Client: How does a binder grip a site that mixes exposed backbone, hydrophobic patches and charges of both signs? My target is the bacterial CRISPR-associated endoribonuclease Cas2, and I have a helical minibinder.

Target: MWVLAMFDLPTDTKVGRRNYTRFRKALLKDGFAMMQYSVYIRHCASRENAATHIARIERAIPPDGEIRVITITDKQFERMRIFWGKKRRKPESPPAQLELF

Starting binder: SAERRRIKEFFFRQIVALQKEQSELERARASSAAFERVYRRAQRLKRRVDAALDEGRLGEITAEELKENIESIQAQVARVLQ

In silico complex, binder last:
């Protein structure tokens, strides 16, 4: 299962920006990956492991912050759709150079 | 650009695959050798991110973010190996 964390932290002050940086680094230290701005994801192999990481998030959130946390299944994650805000083209295959990695 | 977005997505997919493997190895109480292989794969992936940056196929900020994600996995592996 995957833990998906989505947060909204005030960054209009120096203290707020410090709290934002500190919180995002805490998520990275706890094994989360940044999927996109303020959206972080972690794989957890059990419900108990997921609950542990969610509890750490609850303890780490700075004052005046909001965070939304949900668990999703591996199937739900694999079905994630990605849309780009640009010209409507059919999806292309990955470049050949990337396939060598 | 569309190419940079596809390259970022390719690397992100490799990163979350490693993250999943690492978490599953923890649950399985796998050997130190299995975790060391994940660490080495993560290190190789970081080198490939740097190569893509050097070729102009990633932006600097994107490359830093991808490497932070990879280092997150390496930190989890390091804690298990202690």
């Amino acid at each position: 299962m995957w833990v998906l964390a989505m947060f909204d932290l005030p960054t209009d002050t120096k203290v707020g920006r410090r709290n934002y940086t500190r919180f995002r680094k805490a998520l990275l230290k706890d094994g989360f990956a940044m999927m996109q701005y303020s959206v972080y994801i972690r794989h957890c192999a059990s419900r108990e492991n997921a609950a542990t990481h969610i509890a750490r998030i609850e303890r780490a959130i700075p004052p005046d912050g909001e965070i939304r946390v949900i668990t999703i299944t591996d199937k739900q994650f694999e079905r994630m759709r990605i849309f780009w805000g640009k010209k409507r083209r059919k999806p292309e295959s990955p470049p050949a150079q990337l396939e060598l990695f | 650009s569309a190419e940079r977005r596809r390259i970022k997505e390719f690397f992100f997919r490799q990163i979350v695959a490693l993250q999943k493997e690492q978490s599953e190895l923890e649950r399985a109480r796998a050997s130190s050798a299995a975790f060391e292989r994940v660490y080495r794969r993560a290190q190789r992936l970081k080198r490939r991110v740097d190569a893509a940056l050097d070729e102009g196929r990633l932006g600097e900020i994107t490359a830093e973010e991808l490497k932070e994600n990879i280092e997150s996995i390496q930190a989890q592996v390091a804690r298990v190996l202690q």

Consultant: In general, backbone needs hydrogen-bond partners, and hydrophobic patches need side chains that fit. All structures and outcomes here come from prediction, not measurement. Each candidate is compared with the best design so far, initially your starting binder, and every substitution is in the binder.

Client: What does glycine in place of Arg29 do?

Consultant: Predicted affinity is essentially unchanged. Neither residue makes a lasting target contact from this loop, so there is probably little to lose.

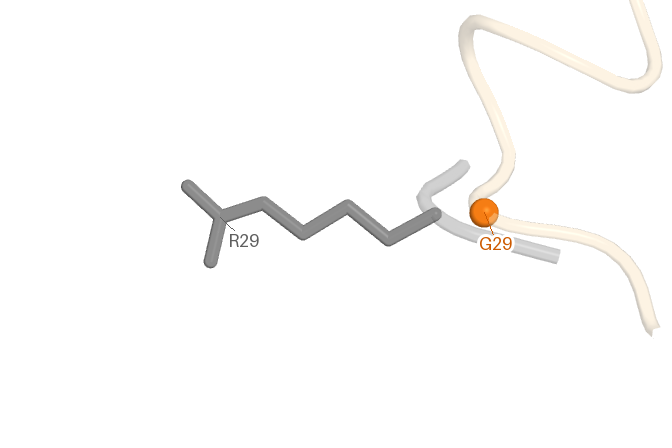
Glycine in place of Arg29, with no target residue near enough to draw; close-ups show old side chains gray, new ones orange and target residues blue. Throughout, dashed lines are the polar contacts of just the one model drawn; some don't hold up in repeat predictions, and the text doesn't count them.

Client: And isoleucine in place of Phe12, with lysine in place of Arg13?

Consultant: The pair is predicted to destabilize the complex greatly. In the first helix, Phe12 rests against target Met35, while Arg13 grazes target Phe77 and Met80. The variant has no reliable placement, and neither substitution can be singled out.

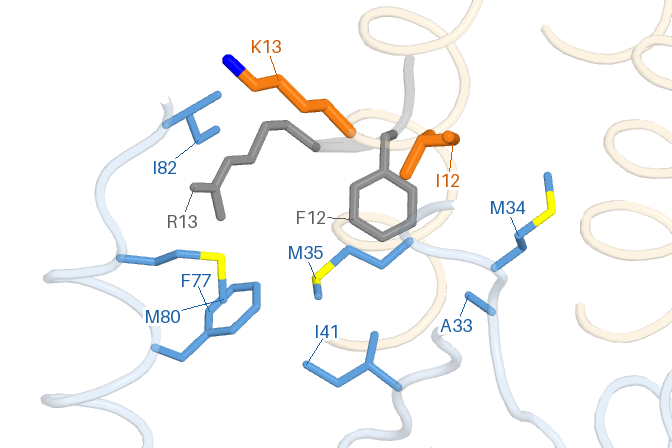
Isoleucine in place of Phe12 and lysine in place of Arg13, near target Met35, Phe77 and Met80.

Client: Valine in place of Gln76?

Consultant: It performs about equally in silico. From the third helix, Gln76 hydrogen-bonds to target Arg42 and the backbone of target Lys29. Valine only brushes them, so those bonds appear dispensable.

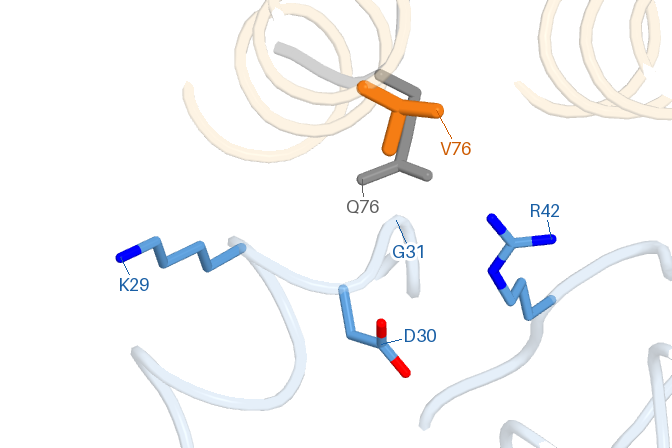
Valine in place of Gln76, near target Lys29, Gly31 and Arg42.

Client: Methionine in place of Ile15?

Consultant: Predicted affinity falls sharply. Methionine packs against target Ala33, which isoleucine hardly reaches, but binder Gln19 loses its bond to the target's His43 backbone, and binder Ser72 and Gln76 also lose contacts. The longer side chain may nudge the helices out of position.

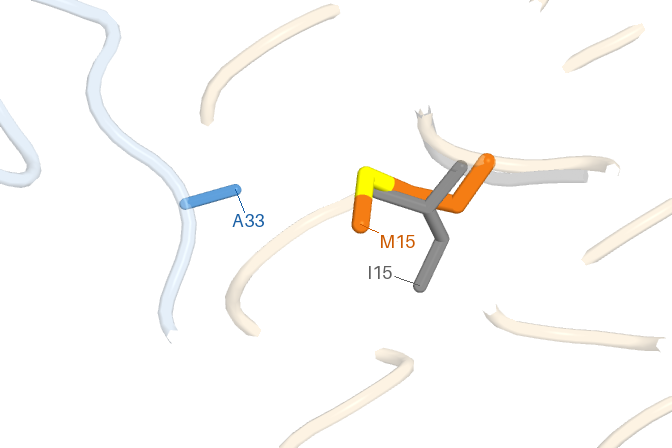
Methionine in place of Ile15, beside target Ala33.

Client: Tryptophan in place of Val16, plus tyrosine in place of Glu24?

Consultant: This is computed to be highly unfavorable. Val16 nestles against target Trp2 and Phe77, while Glu24 sits near the similarly charged target Asp74. No dependable pose emerges. Crowding by tryptophan is plausible, but tyrosine could contribute.

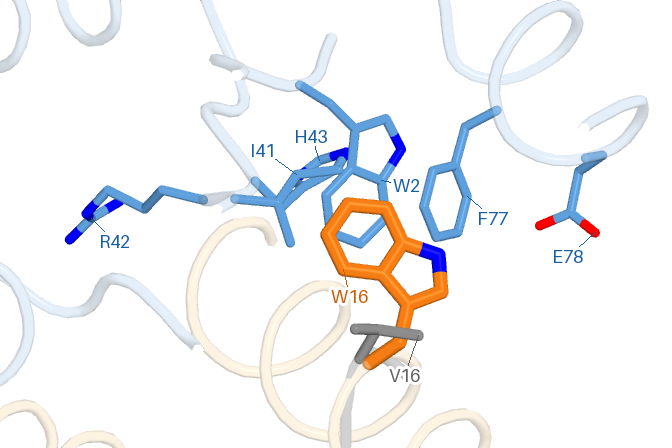
Tryptophan in place of Val16, overlaid on the earlier pose near target Trp2 and Phe77.

Client: What about threonine in place of Ile7 and isoleucine in place of Asn69?

Consultant: The candidate underperforms badly in silico, with no trustworthy arrangement. Ile7 ordinarily touches target Leu98, and Asn69 lies against target Ala33 and Met34, hydrogen-bonding to the latter's backbone. Isoleucine's side chain cannot form that bond, though both substitutions remain suspects.

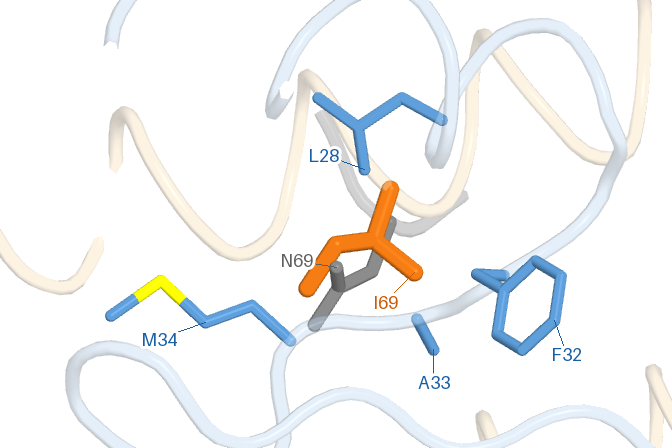
Isoleucine in place of Asn69, overlaid on the earlier pose near target Ala33 and Met34.

Client: Glutamine in place of Glu68, with aspartate in place of Arg79?

Consultant: Expected affinity holds roughly level. Glu68's salt bridge to target Arg24 becomes a hydrogen bond, which may compensate. Aspartate gives up Arg79's packing and backbone bond with target Lys29.

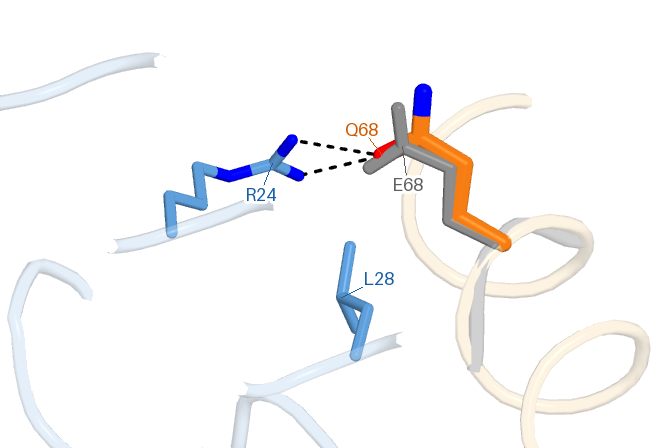
Glutamine in place of Glu68, near target Arg24 and Leu28.

Client: Tryptophan in place of Ile7, and methionine in place of Ser72?

Consultant: Together they are expected to reduce affinity severely. Tryptophan loses the contact with target Leu98. Methionine packs against target Leu28 and Lys29 but forfeits serine's bonds to the backbone of target Leu28 and Phe32. Binder Gln19 and Gln76 lose bonds too, perhaps from the added bulk, though the two effects are not separated.

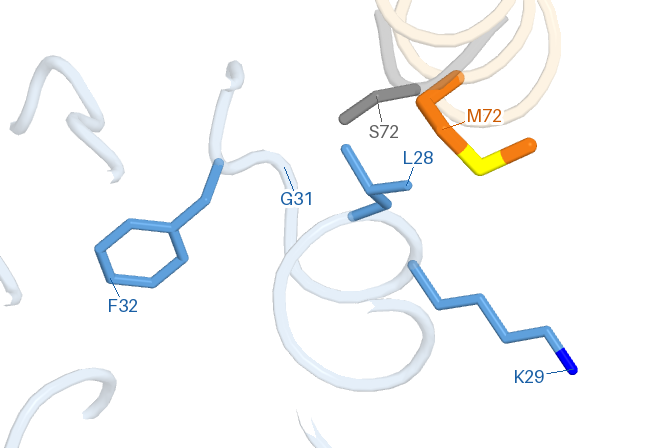
Methionine in place of Ser72, near target Leu28, Lys29 and Phe32.

Client: Threonine in place of Lys20?

Consultant: Predicted affinity drops steeply. Lysine lays its chain against target Trp2 and His43 and forms a salt bridge with target Asp74. Threonine keeps none of this, and the binder docks differently, suggesting that length and positive charge help anchor it.

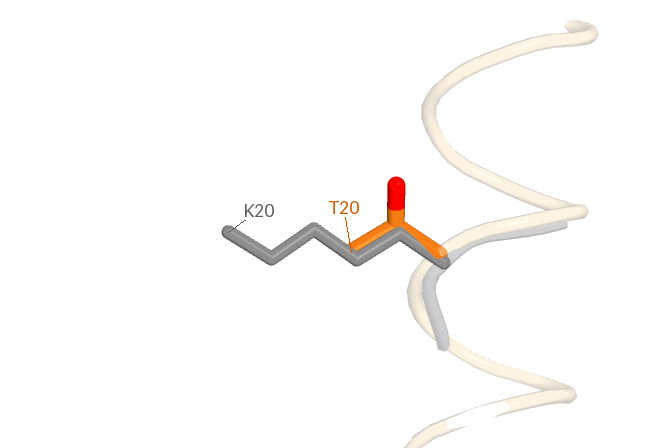
Threonine in place of Lys20, with the old binder overlaid on the new pose and no target residue close enough to draw.

Client: Tyrosine in place of Phe12, alongside phenylalanine in place of Arg79?

Consultant: That is predicted to destabilize the complex markedly. Tyrosine still meets target Met35, but phenylalanine loses target Lys29, and binder Gln19 loses its bond to the target's His43 backbone. Since an earlier candidate tolerates losing Arg79, the new hydroxyl is a possible cause, though unproven.

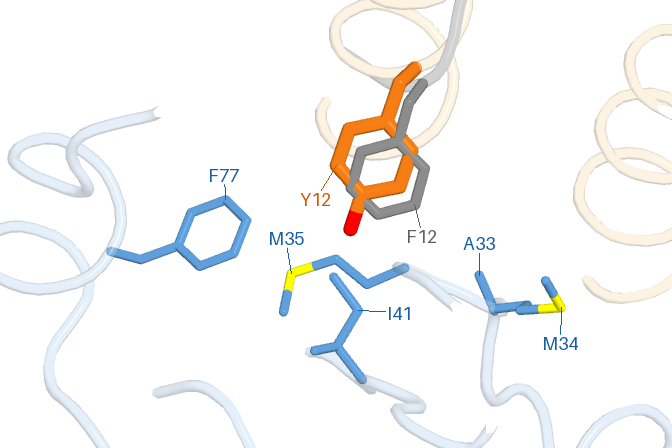
Tyrosine in place of Phe12, near target Met34, Met35 and Ile41.

Client: Alanine in place of Arg27?

Consultant: Predicted affinity rises, making this the best design so far. In the first helix, arginine packs against target Ala45 and bonds to its backbone, whereas alanine only skims it. The contacts do not explain the gain.

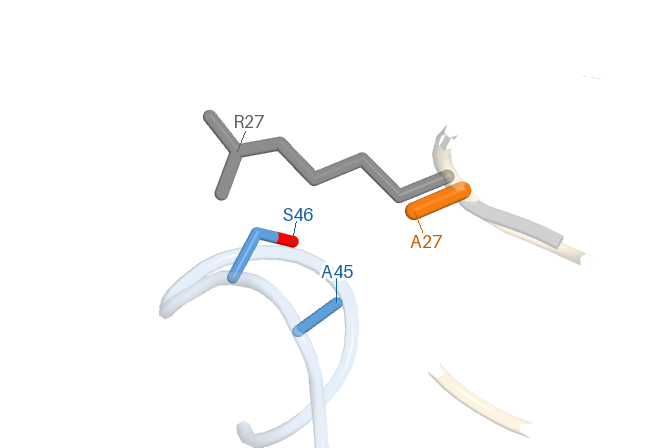
Alanine in place of Arg27, near target Ala45 and Ser46.

Client: Keeping Ala27, what of lysine in place of Gln19 and threonine in place of Lys20?

Consultant: The combination is computed to be strongly unfavorable. Glutamine's amide bonds to the backbone of target Gly31, Ile41 and His43; in the altered pose, lysine merely rests on target Ala33. Threonine again has no stable contact and is damaging alone, so the cost of replacing Gln19 is uncertain.

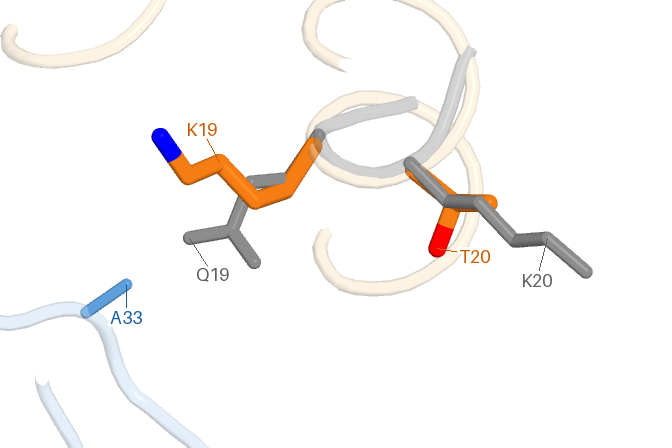
Lysine in place of Gln19 and threonine in place of Lys20, near target Ala33, with the old binder overlaid on the new pose.

Client: Glutamate in place of Arg5, with isoleucine in place of Ala75?

Consultant: This pair is expected to enhance affinity and is carried forward with Ala27. Glutamate packs against target Trp84 as arginine does, isoleucine makes a faint new contact with target Lys29, and binder Ile7 regains contact with target Leu98. Extra packing may help, but neither substitution can take sole credit.

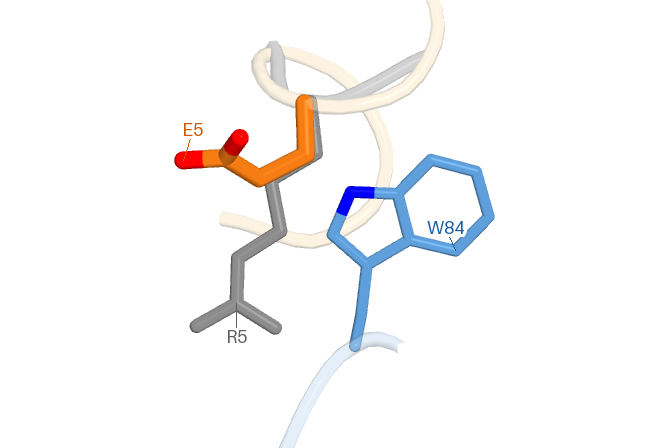
Glutamate in place of Arg5, beside target Trp84, with the old binder overlaid on the new pose.

Client: On that design, glutamate in place of Asn69?

Consultant: Predicted affinity plunges, and the binder finds no convincing pose. Asparagine's amide can donate a hydrogen bond to the target's Met34 backbone. Glutamate, like isoleucine earlier, lacks that donor, which may explain both results.

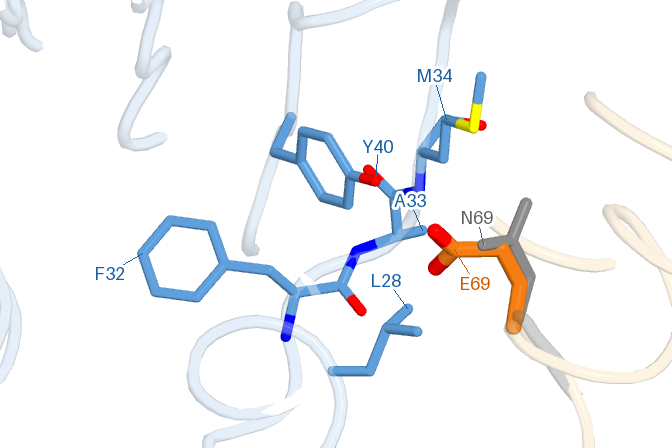
Glutamate in place of Asn69, overlaid on the earlier pose near target Ala33 and Met34.

Client: Glutamate in place of Arg57?

Consultant: The modelled stability of the complex barely moves. This loop position and binder Ile7 both lose their packing with target Leu98, suggesting that the target's tail contributes little.

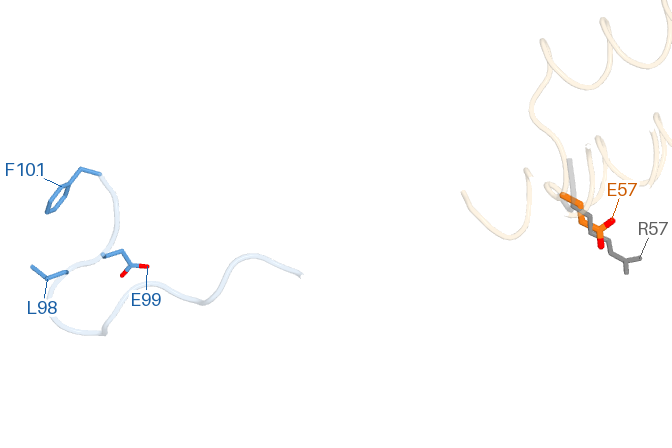
Glutamate in place of Arg57, near target Leu98, Glu99 and Phe101.

Client: Tryptophan in place of Phe10, plus glutamine in place of Arg48?

Consultant: It comes out about even in silico. Phe10 touches target Leu100, and Arg48, in the second helix, touches target Phe101. Both contacts vanish, as does Ile7's, again implying that the tail is optional.

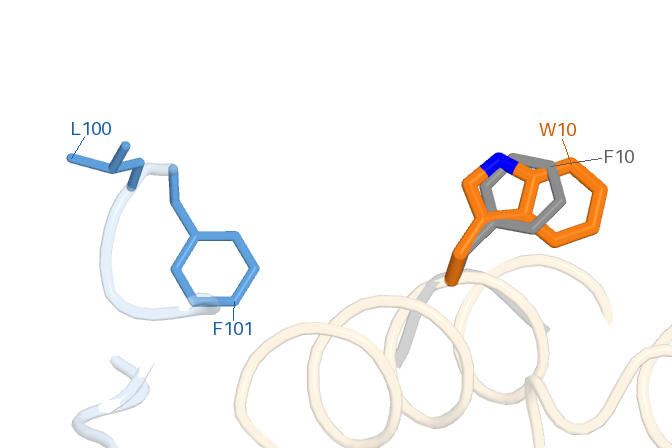
Tryptophan in place of Phe10, near target Leu100 and Phe101.

Client: Tyrosine in place of Glu3, with aspartate in place of Arg79?

Consultant: This candidate underperforms in silico. Position 3 has no persistent target contact either way, aspartate drops Arg79's contacts with target Lys29, and Ile7 leaves target Leu98. Both losses are tolerated in other candidates, so the cause is unclear.

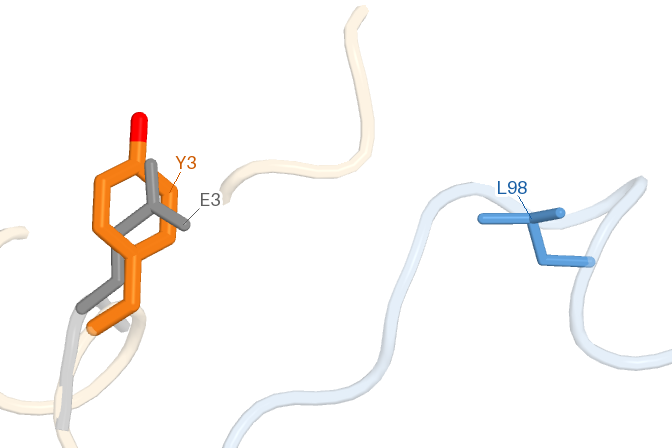
Tyrosine in place of Glu3, with target Leu98 drawn.

Client: Which design comes out best, and what does this target want?

Consultant: The predicted best combines glutamate in place of Arg5, alanine in place of Arg27 and isoleucine in place of Ala75, and its modelled interface is confident.

Best design: SAERERIKEFFFRQIVALQKEQSELEAARASSAAFERVYRRAQRLKRRVDAALDEGRLGEITAEELKENIESIQIQVARVLQ

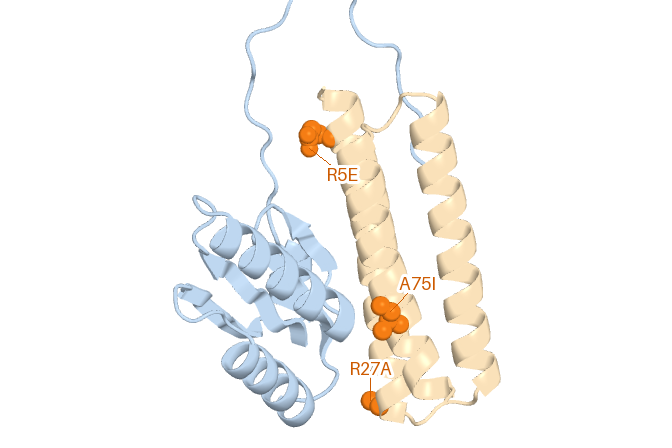
The whole final complex, with the target pale blue, the binder pale orange and side chains that differ from the start as orange spheres.

Consultant: The predictions most clearly favor a long, positive Lys20 reaching target Trp2, His43 and Asp74, and the short amide of Asn69 at the target's Met34 backbone. They also favor the compact Ile15 over methionine, and alanine over arginine at position 27.

Less directly, since the evidence comes from paired substitutions, they support keeping Gln19 and Ser72 as backbone hydrogen-bond partners, Phe12 against target Met35, and a small hydrophobic Val16 against target Trp2 and Phe77. The bonds from binder Gln76 and contacts with the target's tail look negotiable. The changes to avoid are shortening Lys20, removing Asn69's amide, and adding bulk in the middle of the interface, where new packing can come at the cost of backbone hydrogen bonds.